Interviewer: The target is a beta/gamma crystallin 'Greek key' domain-containing protein from Aspergillaceae.

Target sequence: MRFTPAFLLLAAAISGTTAAPNAEPAQLEAREDRVDVKICTGVNLGGNCINVGVYIQHQCYNLNGSPVNDNVGSVQIPNGYRCRFWDSTKCNGGGTGDIQAPGNNNINGGSLSSIKCYKN

Starting minibinder: MPVLFMEWGDYVYVFFDFDEDEEKIKKFRFRKEQAKKSEAMDIFEEVLEEALKEGLSEDEFKEKLLEEYRKRYNLEEVQ

Modelled complex:
């Protein structure tokens, strides 16, 4: 018989009542700075423009659904900051590299789908 | 946990990324006459501070934030 009374509490597999998988929730991060970035579809800040608010917690911002997704022509960046754009929506792989303030007036950004900004 | 805030045309847009899959972005907007982008970002910061103190998950924070915006604005969900 595989039941042993001495290990009834060991069969506190009963204790499995609390043995849910240890799922750690995604952890929130404090923000640092908040900066406004102007992104335009045309060169020299022309065409259709958006004004995006970004936090300098090195967060990736997916541009999908905005008018500048896959259509970045120029960007204006406040002094003291720099930004990168990427082809992916997840700020990885190919992209522009660092664009320093005050920005770039002529970006061949027909594939750019995400942005991340940094304090210098 | 990124929430995208942008001003474009007659609207302030708020995009919620509820998971890392690109297809799960929920997109909302409200008319610029209701509030500036900066006000929506101020609310984001207040709710985030409370969420950090309470130890909320990222999903719980985003849901709480969305509820706060619905109380204040005539949100439209967009595609």
């Amino acid at each position: 018989m595989r039941f042993t009374p001495a290990f009834l509490l060991l069969a506190a597999a009963i204790s499995g009542t609390t043995a849910a998988p240890n799922a750690e929730p995604a952890q929130l991060e404090a923000r640092e700075d908040r900066v406004d970035v102007k992104i335009c579809t045309g060169v020299n800040l022309g065409g259709n423009c958006i004004n995006v608010g970004v936090y300098i917690q090195h967060q990736c911002y997916n541009l999908n659904g905005s008018p500048v997704n896959d259509n970045v022509g120029s960007v204006q960046i406040p002094n003291g900051y720099r930004c990168r754009f990427w082809d992916s929506t997840k700020c990885n792989g190919g992209g522009t590299g660092d664009i320093q303030a005050p920005g770039n007036n002529n970006i061949n950004g027909g594939s750019l789908s995400s942005i991340k900004c940094y304090k210098n | 946990m990124p929430v995208l805030f942008m001003e474009w045309g007659d609207y302030v847009y708020v995009f919620f990324d509820f998971d890392e899959d690109e297809e799960k972005i929920k997109k909302f907007r409200f008319r610029k006459e209701q509030a500036k982008k900066s006000e929506a970002m101020d609310i984001f910061e207040e709710v985030l501070e409370e969420a950090l103190k309470e130890g909320l998950s990222e999903d719980e924070f985003k849901e709480k934030l969305l509820e706060e915006y619905r109380k204040r604005y005539n949100l439209e969900e967009v595609q």

Designer: Every structure and change in binding described here is computed rather than measured.

Interviewer: How would the binder fare with F to H at position 61?

Designer: Likely on par with the starting design, which stays the running best. In the binder's second helix, F61 rests against the target's L28, while histidine finds no lasting partner. That hydrophobic contact seems dispensable.

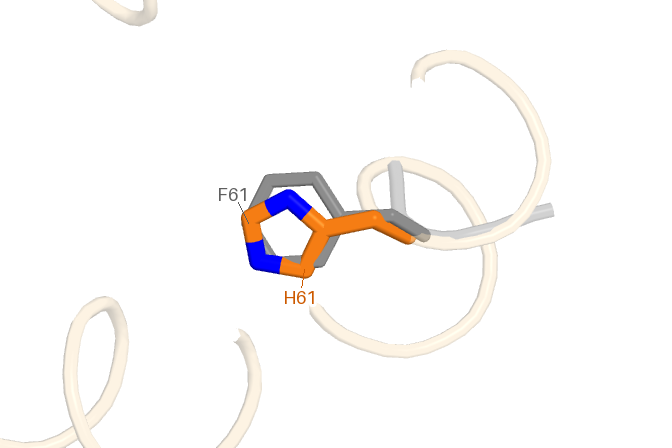
F to H at 61, with no target residue near enough to draw; close-ups show old side chains gray, new ones orange and target residues blue. Dashes in these pictures mark polar contacts in a single prediction; the description keeps to bonds found in a majority of the models.

Interviewer: How does a candidate with L to Y at position 48 bind?

Designer: Far more weakly, by prediction. This first-helix leucine lies against the target's L28. Tyrosine keeps that contact, reaches R31 and hydrogen-bonds to the E29 backbone, but the binder's L52 loses the target's A30 and its E20 loses K90. The ring may crowd the fit.

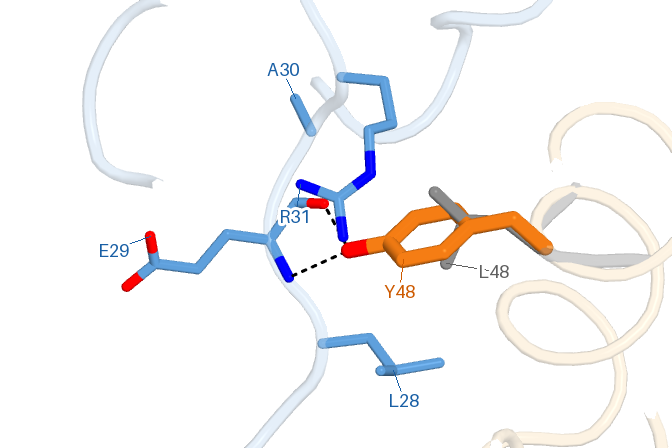
L to Y at 48, beside target residues L28 to R31.

Interviewer: Does I to F at position 25 weaken or strengthen the association?

Designer: It is predicted to weaken it greatly. The loop isoleucine sits against the target's N62; with phenylalanine, the binder cannot be placed reliably. Perhaps the site is sensitive to side-chain shape.

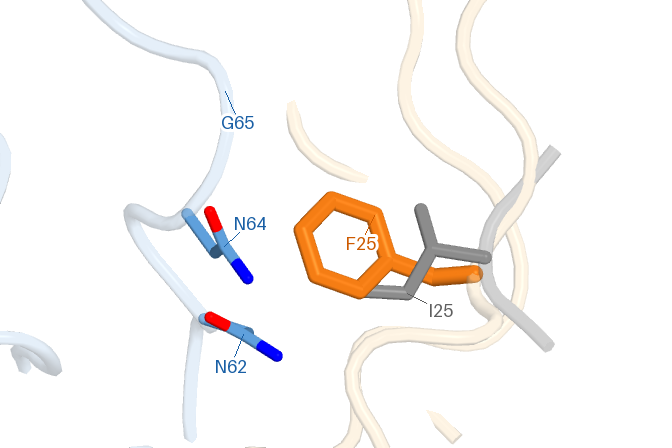
I to F at 25, overlaid on the earlier pose near target N62, N64 and G65.

Interviewer: Would S to P at position 38 leave binding unaffected?

Designer: No, predicted binding drops sharply. S38, in the first helix, has a backbone hydrogen bond with the target's R34. The proline candidate has no dependable arrangement on the target, possibly because proline constrains the backbone there.

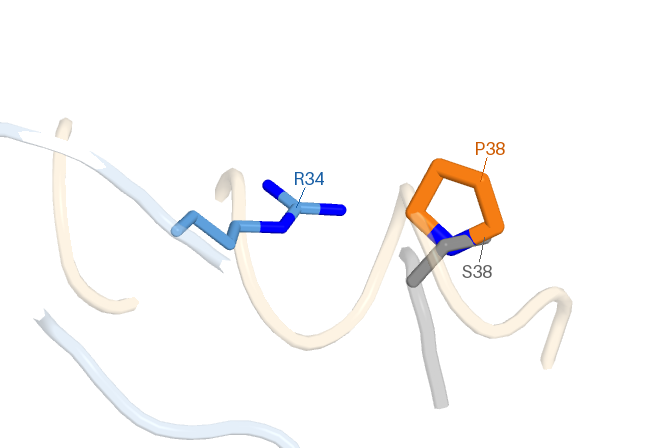
S to P at 38, overlaid on the earlier pose near target R34.

Interviewer: Which way does binding move with E to M at position 45?

Designer: Steeply downward in the prediction. This first-helix glutamate forms a salt bridge with the target's R34, and both touches and hydrogen-bonds to its Y55. Methionine lacks the carboxylate, which probably explains why no convincing complex emerges.

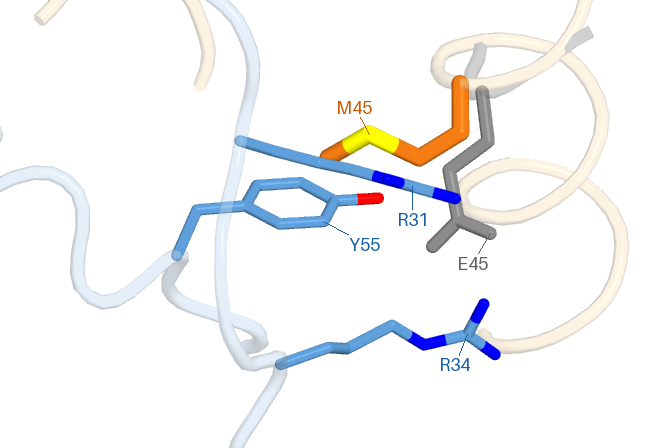
E to M at 45, overlaid on the earlier pose near target R31, R34 and Y55.

Interviewer: How would L to W at position 48 compare with the running best?

Designer: Likely worse. Where leucine nestles against the target's L28, tryptophan only grazes L28 and R31. The binder's E49 gains a salt bridge to R31, but its L52 and E58 lose their contacts with A30 and L28. Again, a ring seems to fit poorly.

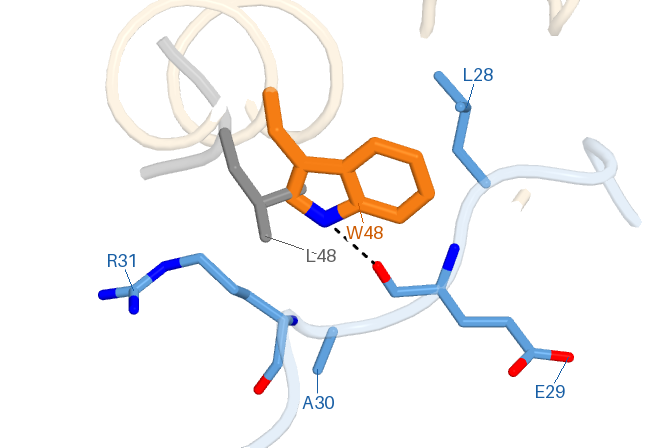
L to W at 48, beside target residues L28 to R31.

Interviewer: Describe binding with S to Q at position 38.

Designer: It is predicted to be much weaker. Serine's backbone bond to the target's R34 gives way to an uncertain placement of the whole binder. Glutamine suits helices, so its length may be the trouble.

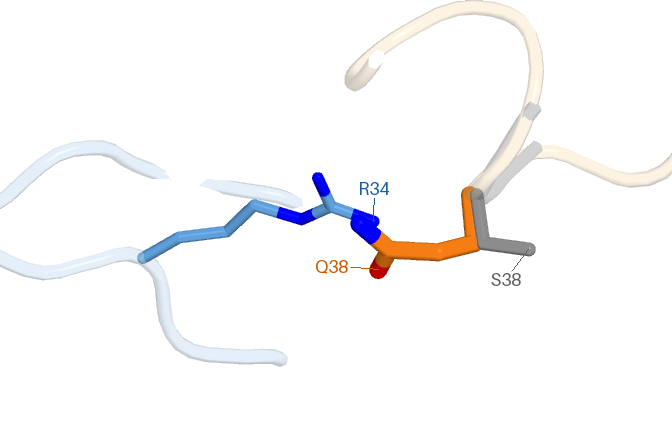
S to Q at 38, overlaid on the earlier pose near target R34.

Interviewer: Does F to A at position 15 loosen or tighten the complex?

Designer: It is expected to loosen it. From the binder's second strand, F15 covers the target's G65, whose lack of a side chain lets a ring lie close. Alanine appears too short to reach, and the binder's E20 also loses its bond to K90.

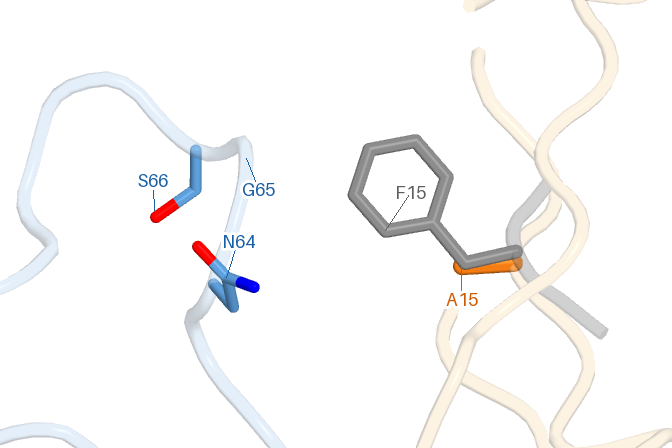
F to A at 15, beside target N64, G65 and S66.

Interviewer: Is binding indifferent to F to M at position 5?

Designer: No, it falls heavily in the prediction. F5, in the first strand, pairs backbone to backbone with the target's G53. Methionine could do the same, yet the complex becomes uncertain. The contacts don't explain this; the ring may support the binder's fold.

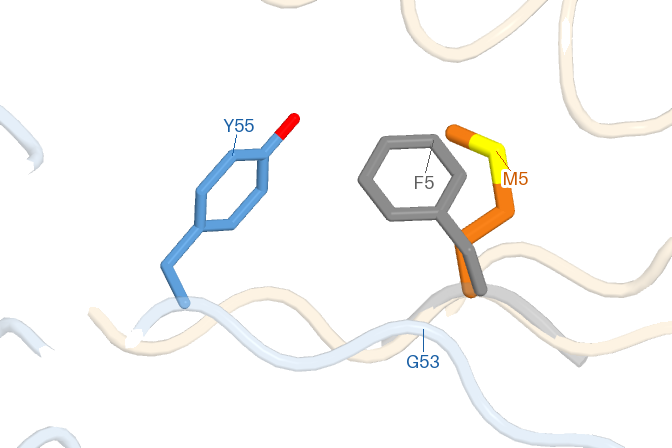
F to M at 5, overlaid on the earlier pose near target G53 and Y55.

Interviewer: Where does S to D at position 38 take binding?

Designer: Upward, by prediction, and this candidate becomes the running best. Aspartate keeps the backbone bond to the target's R34 and adds a salt bridge with it. The binder's P2 also gains the target's C60, while E20 loses K90. Unlike proline or glutamine, a short acid complements the arginine, apparently outweighing repulsion from the target's nearby D36.

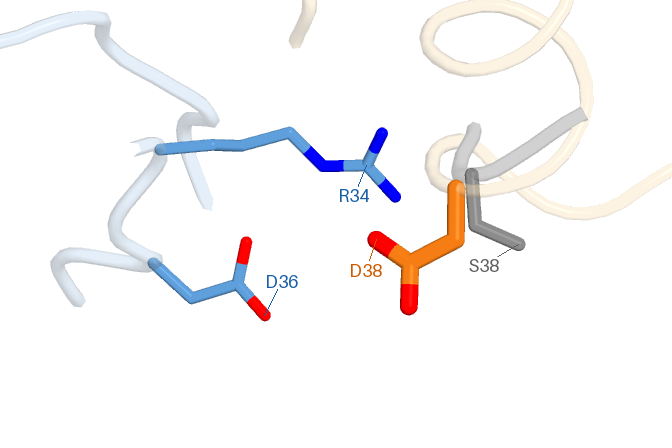
S to D at 38, beside target R34 and D36.

Interviewer: With D38 carried forward, how would W to Y at position 8 fare?

Designer: Likely worse. Both rings lie against the target's I50 and P67 from the first strand, but only tryptophan hydrogen-bonds to N48. That bond plausibly accounts for the difference.

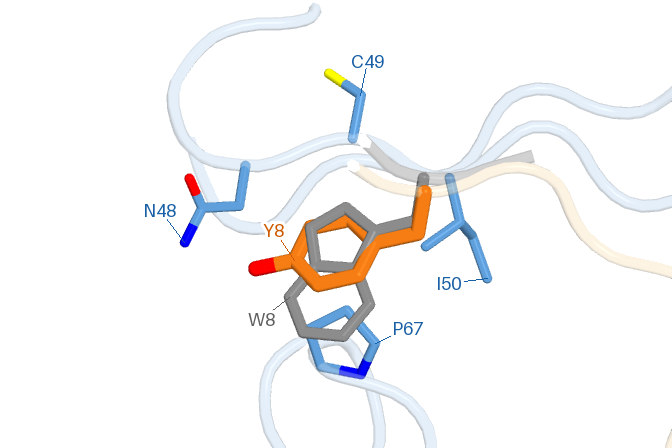
W to Y at 8, beside target N48, C49, I50 and P67.

Interviewer: How does the binder hold with E to R at position 45?

Designer: Far more weakly, the prediction says, and its position is in doubt. A positive charge replaces the glutamate that engages the target's R34 and Y55. Together with the methionine result, this suggests the acid itself matters.

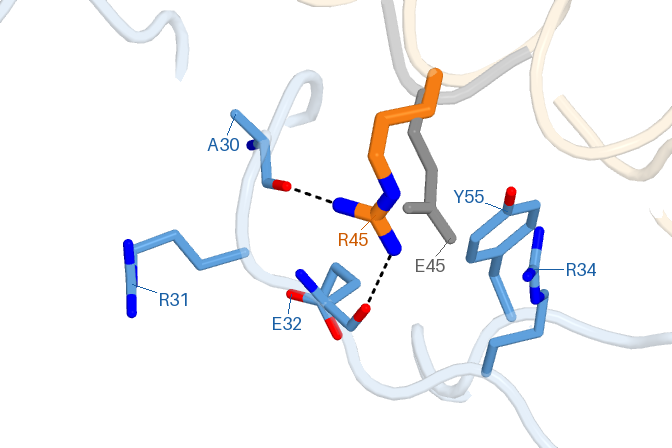
E to R at 45, near target R31, R34 and Y55.

Interviewer: Does E to K at position 49 weaken or strengthen binding?

Designer: Neither, as modelled, so the running best stands. Neither side chain holds onto the target from this first-helix position, which may be why reversing the charge is tolerated. The binder's E22 gains a hydrogen bond to the target's T89 without evident benefit.

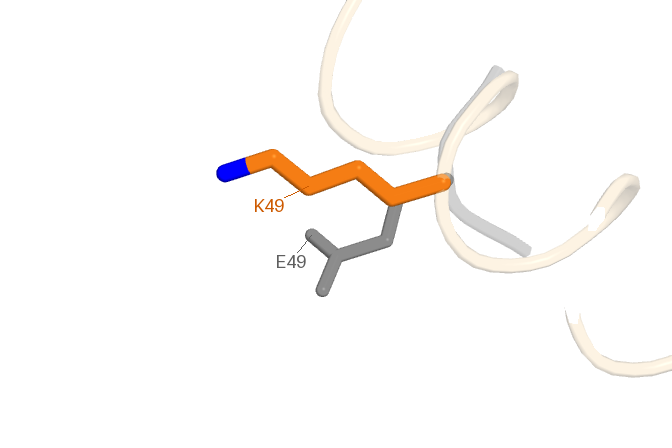
E to K at 49, with no target residue near enough to draw.

Interviewer: Would I to L at position 25 leave things unchanged?

Designer: No, predicted binding drops. Isoleucine rests on the target's N62, whereas leucine only brushes N62 and N64. They are the same size, so shape probably matters, as phenylalanine also suggests.

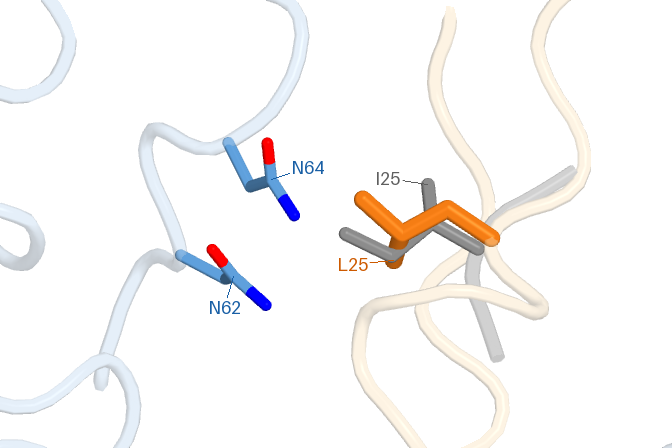
I to L at 25, beside target N62 and N64.

Interviewer: Which direction does binding go with G to V at position 55?

Designer: Far downward, by prediction. Neither residue keeps contact with the target from this loop, but the binder shifts. Its D38 loses the R34 salt bridge, F44 leaves R31 and L48 leaves L28, though E20 and M41 gain backbone hydrogen bonds to K90 and Y55. The loop may need a turn that glycine allows and valine resists.

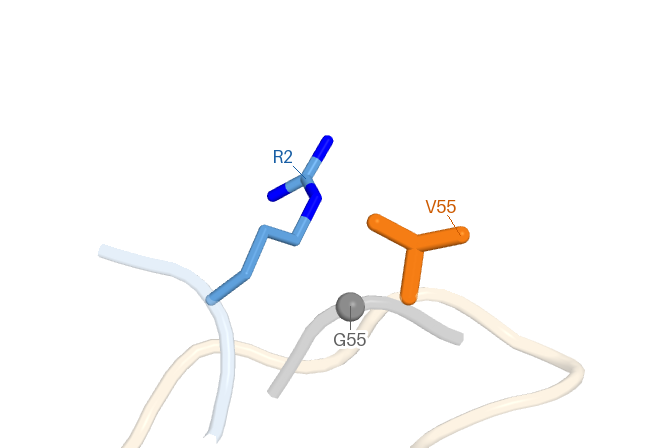
G to V at 55, with the old binder overlaid on the new pose and target R2 drawn.

Interviewer: How would a candidate with F to M at position 44 do?

Designer: Likely worse. The first-helix ring touches the target's R31 and Y55, while methionine retains only Y55. The binder's D38 also loses its salt bridge, and I25 parts from the target's N62. A broad, rigid ring may steady this region.

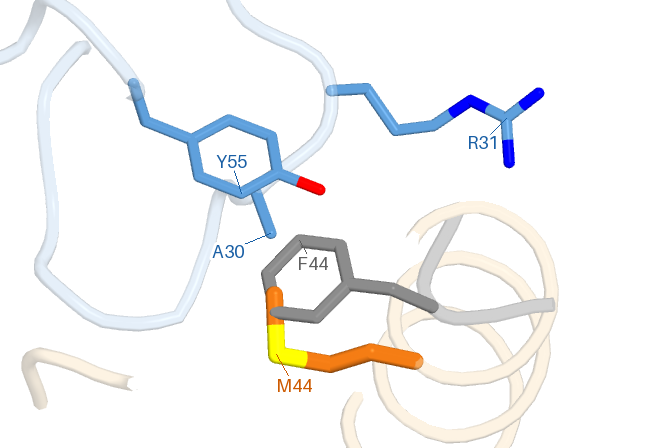
F to M at 44, beside target A30, R31 and Y55.

Interviewer: Describe binding with M to S at position 41.

Designer: It is computed to be much weaker, with no trustworthy placement. From the first helix, methionine fills space against the target's R34, G53 and Y55. Small, polar serine would presumably leave a gap.

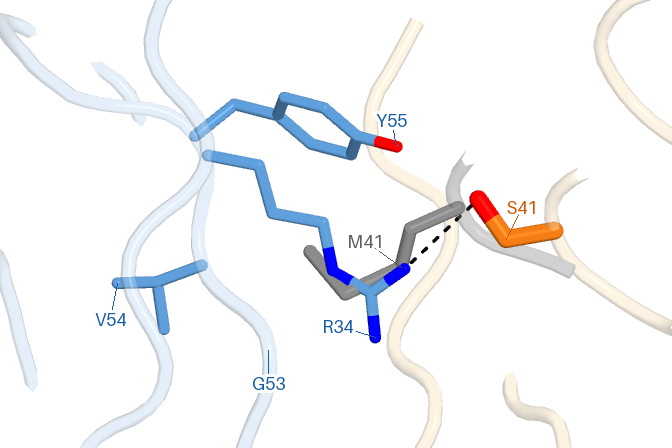
M to S at 41, near target R34, G53, V54 and Y55.

Interviewer: Does P to N at position 2 weaken or strengthen the association?

Designer: It is predicted to strengthen it, giving a new running best. At the start of the first strand, proline touches the target's C60 and Y61. Asparagine keeps Y61, adds Q59 and hydrogen-bonds to the C60 backbone, a likely source of the gain since proline has no donor. Elsewhere, the binder's E20, E22 and E58 gain contacts with K90, T89 and A26, while I25 loses N62 and L48 loses R31.

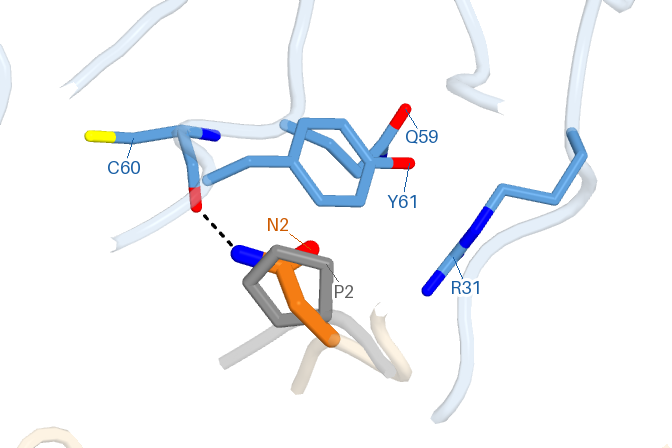
P to N at 2, beside target R31, Q59, C60 and Y61.

Interviewer: With N2 and D38 in place, would L to M at position 48 leave binding unaffected?

Designer: No, it is expected to drop. Methionine loses leucine's contact with the target's L28 and the binder shifts, its M1 and F44 leaving R31 and its L52 leaving L28. With both rings also faring worse, leucine's compact, branched shape seems to suit this spot.

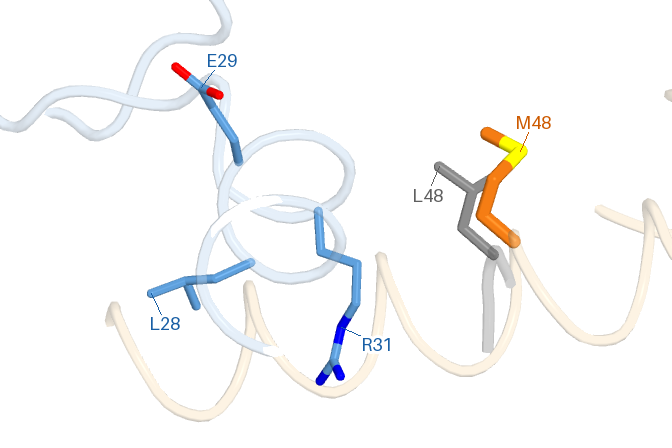
L to M at 48, beside target L28, E29 and R31.

Interviewer: Which design comes out best overall?

Designer: The one with two substitutions, S to D at position 38 and P to N at position 2. It is predicted to bind far better than the start, with a confidently modelled interface.

Final sequence: MNVLFMEWGDYVYVFFDFDEDEEKIKKFRFRKEQAKKDEAMDIFEEVLEEALKEGLSEDEFKEKLLEEYRKRYNLEEVQ

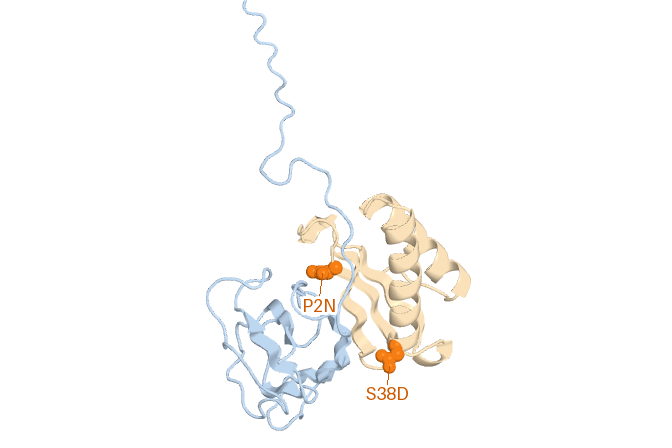
The final complex, target pale blue and binder pale orange, with the changed side chains as orange spheres.

Interviewer: What does this target want from a binder?

Designer: The predictions favor a strand whose positions 5 and 7 pair with the backbone of the target's G53 and N51. Around it, they favor phenylalanine at 5, asparagine at 2 bonding to the target's C60, tryptophan at 8 reaching N48, a ring at 15 over G65 and isoleucine at 25.

On the first helix, they favor acids at 38 and 45 flanking the target's R34, with D42 also paired to it. Hydrophobic M41 and F44 cover the target's Y55, and leucine at 48 meets L28.

The predictions argue against rings or methionine at 48, proline or glutamine at 38, removing the acid at 45, shrinking 15 or 41, and valine in place of the loop glycine at 55. Positions 49 and 61 look more forgiving, though each rests on a single substitution.